Mutating a minibinder against a bacterial ASCH domain protein

The starting design is a 69-residue minibinder that lays two helices against its target, a bacterial ASCH domain-containing protein.

Target sequence: MRALSIRQPWAWLVVNGYKNIENRTWSTNFRGRVYVHAGQRMVPDDYPEQRQYLASAGIVIPSTLDRGAIVGEVTITGCISASQSPWFCGPYGFTLEDPVAYEAPVPCRGQLGFFKVDELLFKR

Starting design: QELSEEQKKLLMKIFIAAIMYEMLKAGIKASSDDDKEDKEEKKELKIQAKNAKKRLEKWVKEFIKKFLQ

On helix 1, the binder's Ile16, Ile19, Met20 and Met23 cover a largely nonpolar target surface that includes Trp10, Tyr47, Leu54, Pro86 and Trp87. Helix 2 makes more polar contacts: binder Glu41 forms a salt bridge with target Arg7, Glu44 hydrogen-bonds to target Thr25, and Asn51 and Arg55 bond to the backbone of the target loop from Ser83 to Cys89.

Every structure and every effect on binding described here is a computed prediction, not a measurement. Each round mutates the running best, which at first is the starting design.

Round 1. Does A17V + R55L sacrifice binding strength? Result: Yes, predicted strength drops, and the pair is discarded. On helix 2, binder Arg55 hydrogen-bonds to the backbone of target Ser83, Ser85 and Phe88, whereas leucine has no side-chain donor and only rests against target Cys89. On helix 1, Val17 grazes target Pro86 just as alanine does. The lost bonds are the likelier cause.

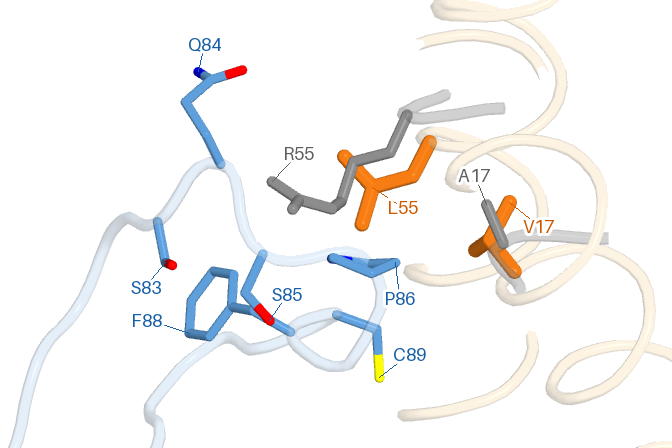
R55L and A17V near the target's Ser83 to Cys89 loop, with old side chains gray, new ones orange and target residues blue. Here and below, any dashes link polar atoms that lie close in one sampled model; the text goes by what most predictions agree on, which may be fewer bonds.

Round 2. Can the R55L variant out-bind the running best? Result: No, it is predicted to fall short and is set aside. Leu55 lies against target Phe88 and Cys89, but all three backbone bonds are gone. This change alone is enough to hurt, suggesting that nonpolar contact cannot replace donors at this loop.

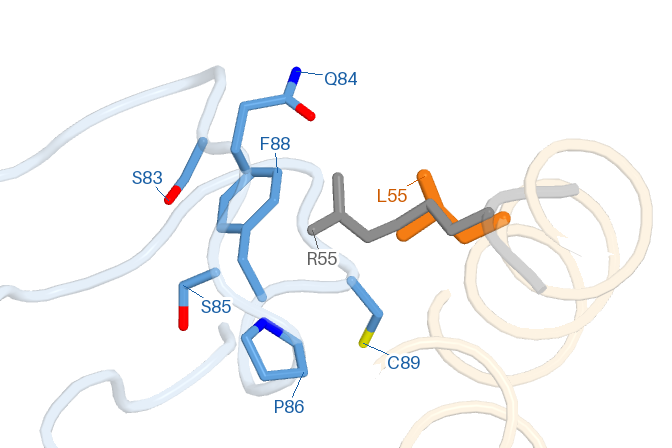
R55L beside target Ser83, Ser85, Phe88 and Cys89.

Round 3. Is M23L + S31T bad news for binding? Result: No, the prediction is good news, and this becomes the running best. On helix 1, Leu23 keeps methionine's contacts with target Trp10 and Tyr47 and trades Pro9 and Val43 for Gln50. In the binder's loop, Thr31 hydrogen-bonds to target Arg7, where serine has no lasting contact. Either the less flexible leucine or the new bond could be responsible.

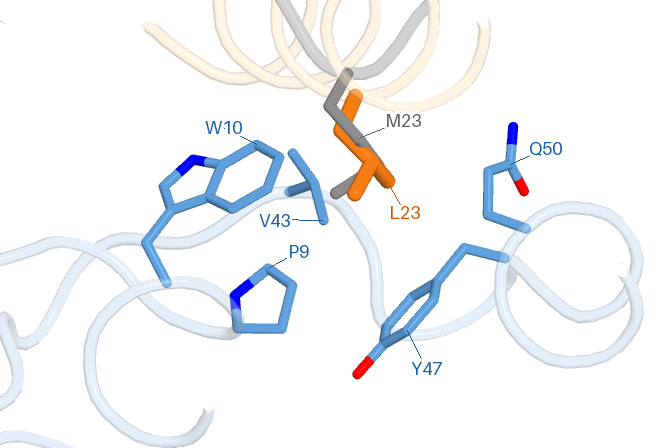
M23L among target Pro9, Trp10, Val43, Tyr47 and Gln50.

Round 4. Does I16D compromise binding? Result: Yes, modelled binding is severely compromised, so Ile16 stays. This helix 1 isoleucine sits against target Pro86 and Trp87. Aspartate reaches only Pro86, and binder Lys13 loses its own contact with that proline. A charge is probably costly against these nonpolar rings.

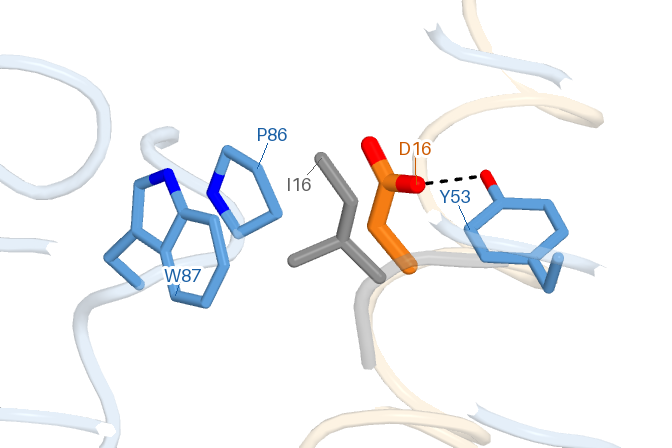
I16D near target Tyr53, Pro86 and Trp87.

Round 5. Does K13Y + A52K sacrifice binding strength? Result: Yes, the predicted loss is large, and neither is kept. In the running best, Lys13 on helix 1 leans on target Pro86, and Ala52 on helix 2 just brushes target Cys89. The variant cannot be placed on the target with confidence, so no new contacts are available to explain the loss.

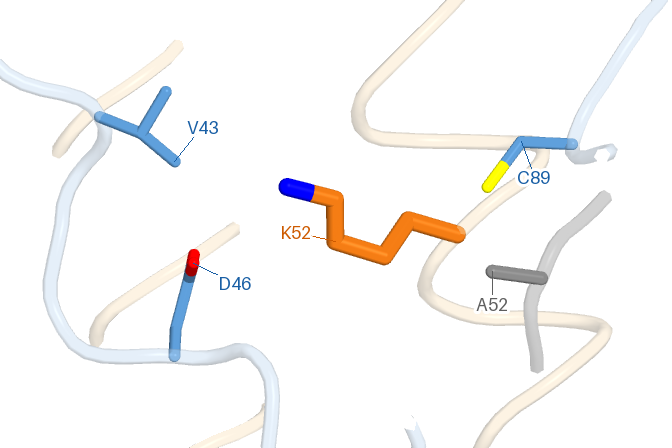
A52K with target Val43, Asp46 and Cys89.

Round 6. Can the F15W + I16Y + A26I + R55H variant out-bind the running best? Result: No, it falls short in the prediction and is dropped. On helix 1, Trp15 leaves target Tyr53 and Ala57 to hydrogen-bond with Ser56, Tyr16 adds target Ala57, and Ile26 spreads from target Val43 onto Tyr47, Glu49, Gln50 and Tyr53. On helix 2, the shorter His55 keeps only the backbone bond to target Phe88. Those missing bonds may outweigh the wider contact, though the four effects cannot be separated.

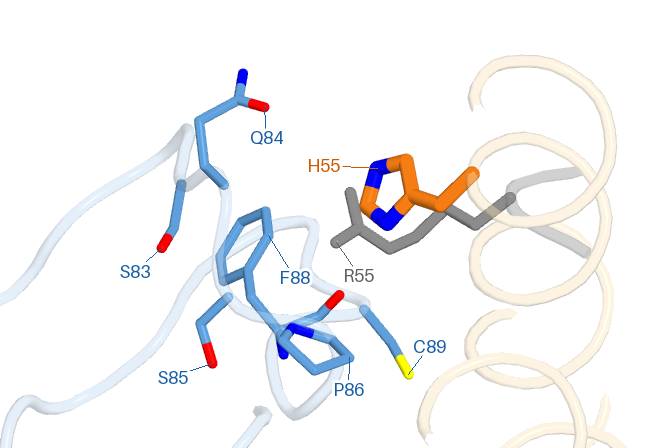
R55H beside target Ser83, Ser85 and Phe88.

Round 7. Is G27A bad news for binding? Result: No, computed binding improves, giving a new running best. Gly27 on helix 1 scarcely reaches target Arg7 and Val43, while alanine's methyl group settles against Arg7. Binder Phe15 gains target Leu54 and binder Met20 gains target Lys19, although binder Ile19 loses target Tyr53. Alanine plausibly fills a small gap and steadies the helix.

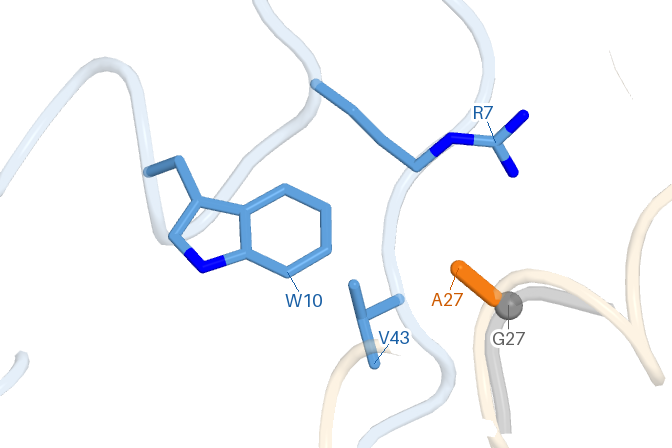
G27A near target Arg7, Trp10 and Val43.

Round 8. Does E44L + R55V compromise binding? Result: Yes, predicted binding is much weaker, and the pair is rejected. Both sit on helix 2. Leu44 still touches target Thr25 but cannot make glutamate's hydrogen bond, and Val55 only skims the loop that arginine bonds to. Binder Lys13 and Thr31 also lose bonds to target Gln84 and Arg7. Removing two polar anchors together likely explains the size of the drop.

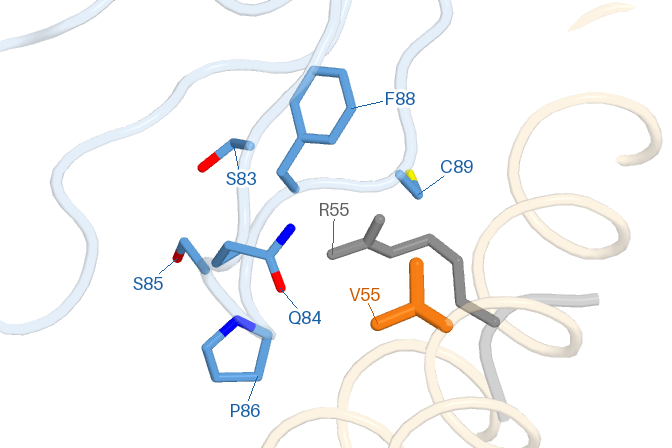
R55V beside target Ser83, Ser85, Pro86, Phe88 and Cys89.

Round 9. Does L23V + A27V + D38A + Q48N sacrifice binding strength? Result: Yes, a great deal in the model, so none is retained. On helix 1, the shorter Val23 keeps target Trp10 but loses Tyr47, while Val27 adds target Val43. On helix 2, Ala38 gives up aspartate's salt bridge with target Arg41, and Asn48 trades contact with target Asn23 for a backbone bond to Gly90. The lost aromatic contact and salt bridge are both plausible causes.

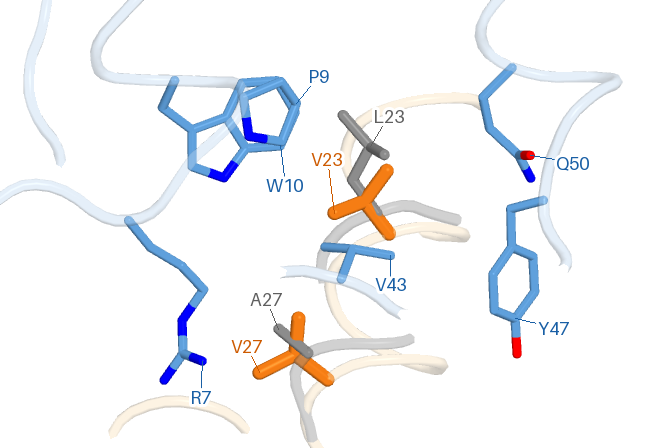
L23V and A27V near target Arg7, Trp10, Val43 and Tyr47.

Round 10. Can the A26G + Q48E variant out-bind the running best? Result: No, the prediction is roughly a tie, and the running best stands. Position 26 on helix 1 only grazes target Val43 and Pro44, as either alanine or glycine. On helix 2, Glu48 keeps target Asn23 but loses Cys89. Neither position appears very sensitive to these substitutions.

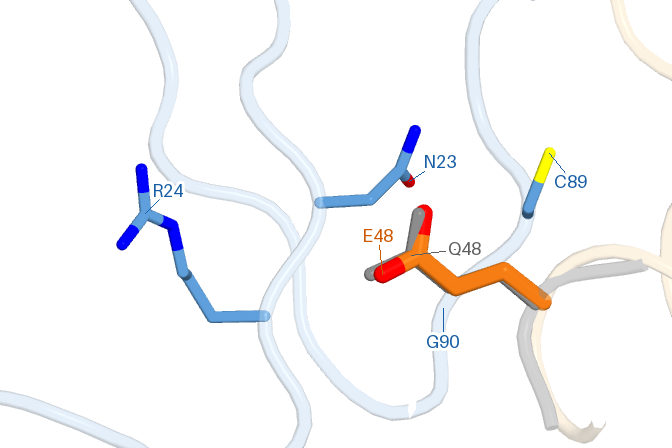
Q48E near target Asn23, Arg24, Cys89 and Gly90.

Round 11. Is F15I + M20N + D38E + E40I bad news for binding? Result: No, it is predicted to be good news, and all four enter the running best. On helix 1, Ile15 largely withdraws from target Tyr53 and Leu54. Asn20 hydrogen-bonds to target Trp10, where methionine only packs, and keeps Trp87 while losing Lys19. On helix 2, the longer Glu38 retains the salt bridge with target Arg41 and also lies against it, and Ile40 finds target Leu112, which glutamate does not steadily reach. Binder Ala27 now rests on target Trp10 instead of Arg7. The new contacts look complementary, but no single mutation can be credited.

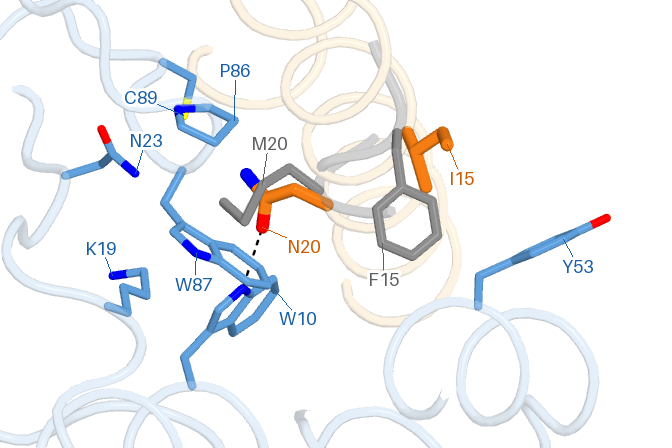
M20N and F15I with target Trp10, Lys19, Tyr53 and Trp87.

Round 12. Does A27D + E44V compromise binding? Result: Yes, computed binding suffers heavily, and both are discarded. On helix 1, Asp27 hydrogen-bonds to target Trp10, while binder Asn20 loses its bond to that residue. On helix 2, Val44 touches target Thr25 without glutamate's hydrogen bond. A charge beside the tryptophan, the missing Thr25 bond, or both may be to blame.

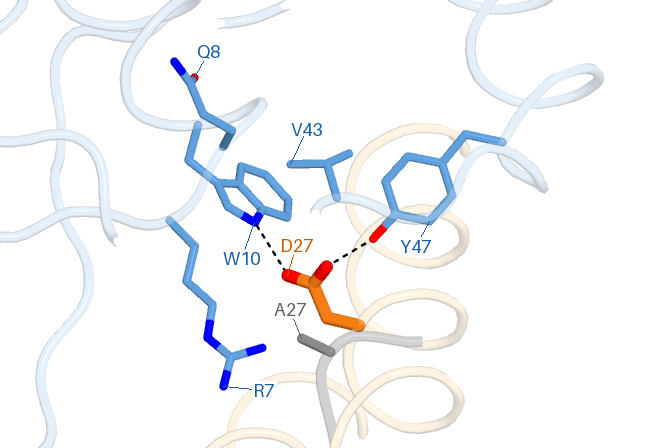
A27D near target Arg7, Gln8, Trp10, Val43 and Tyr47.

Round 13. Does N20M + E44L + A52I + R55V sacrifice binding strength? Result: Yes, predicted strength falls sharply, and the running best is unchanged. On helix 1, Met20 covers target Trp10 and Trp87 without asparagine's hydrogen bond. On helix 2, Leu44 loses the bond to target Thr25, Val55 has no lasting contact, and Ile52 gains a firmer hold on target Cys89. As in round 8, nonpolar contact seems a poor exchange for hydrogen bonds.

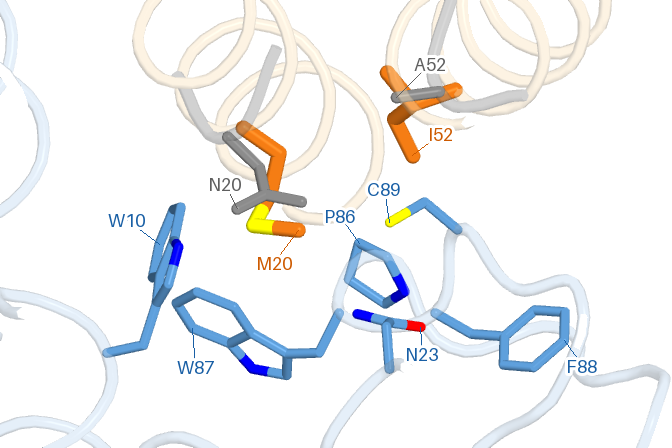
N20M and A52I near target Trp10, Trp87 and Cys89.

Round 14. Can the I47V + R55K variant out-bind the running best? Result: No, they are predicted to be about level, so the pair is not adopted. On helix 2, Val47 touches target Thr25 as isoleucine does. Lys55 no longer lies against target Phe88, yet keeps the backbone bonds to Ser83, Ser85 and Phe88. Set beside leucine, valine and histidine, this suggests that position 55 needs a long, positively charged donor.

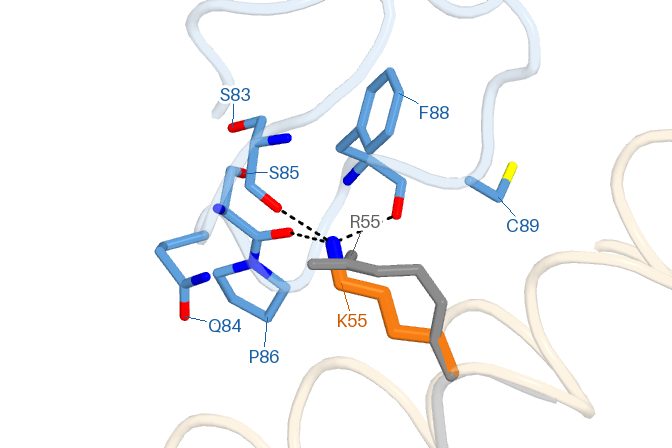
R55K beside target Ser83, Ser85 and Phe88.

Round 15. Is N20K + E37D bad news for binding? Result: Yes, the prediction is very bad news, and neither is carried forward. On helix 1, Lys20 loses the bond to target Trp10 and the contact with Trp87, touches Cys89, and brings its positive charge near target Lys19. Binder Leu24 and Ala27 also come away from Trp10. On helix 2, Asp37 keeps glutamate's contact with target Leu112, making repulsion and disturbed packing around Lys20 the likelier explanation.

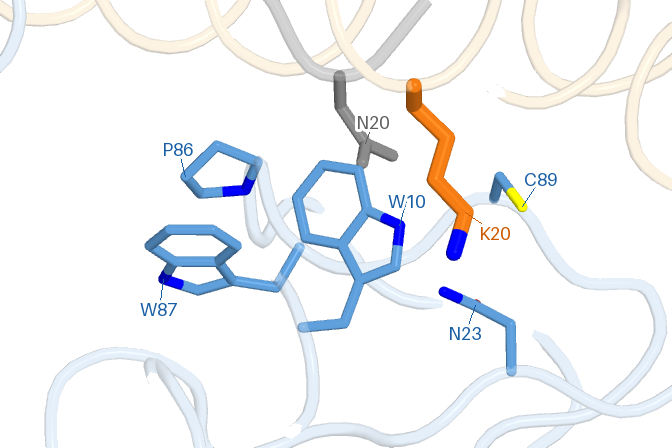
N20K among target Trp10, Asn23, Trp87 and Cys89.

Round 16. Does L24D compromise binding? Result: Yes, modelled binding is far weaker, so Leu24 stays. Both side chains touch target Trp10 from helix 1, so the contacts alone do not explain the drop. Aspartate probably pays heavily for shedding water against an aromatic ring that suits leucine.

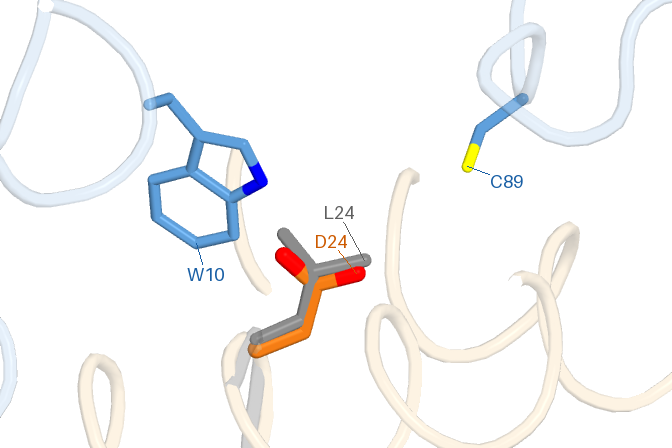
L24D beside target Trp10 and Cys89.

The overall best is the round 11 design, carrying F15I + M20N + M23L + G27A + S31T + D38E + E40I. It is predicted to bind far better than the starting design, with a confidently modelled interface.

Final design: QELSEEQKKLLMKIIIAAINYELLKAAIKATSDDDKEEKIEKKELKIQAKNAKKRLEKWVKEFIKKFLQ

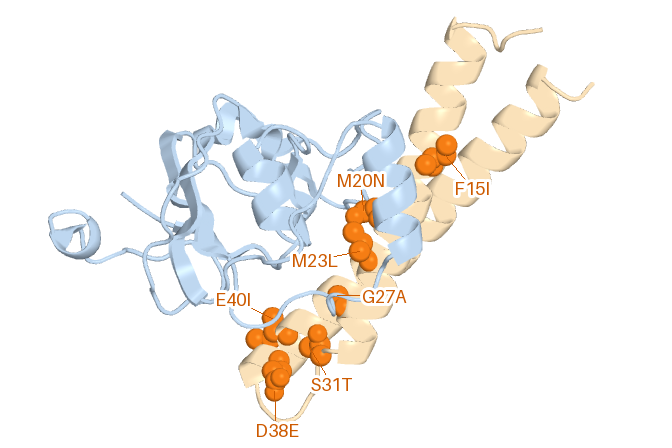
The final complex, with the target pale blue, the binder pale orange and side chains that differ from the start shown as orange spheres.

On helix 1, the predictions favor uncharged side chains against the target's Trp10, Tyr47, Pro86 and Trp87: nonpolar Ile16, Leu23 and Leu24, a small Ala27, and Asn20 as a neutral hydrogen-bonding partner for Trp10. They disfavor aspartate at binder positions 16 and 24 and, on evidence from paired mutations, aspartate at 27 and lysine at 20.

On helix 2, they favor arginine or lysine at binder position 55 to reach the backbone of target Ser83, Ser85 and Phe88, and disfavor shorter or nonpolar replacements. Glu44 appears worth keeping for its bond to target Thr25, though it is never mutated alone. The best design also meets target Arg7 and Arg41 with Thr31, Glu38 and Glu41, and target Leu112 with Ile40. Binder positions 26, 47 and 48 appear to tolerate modest changes.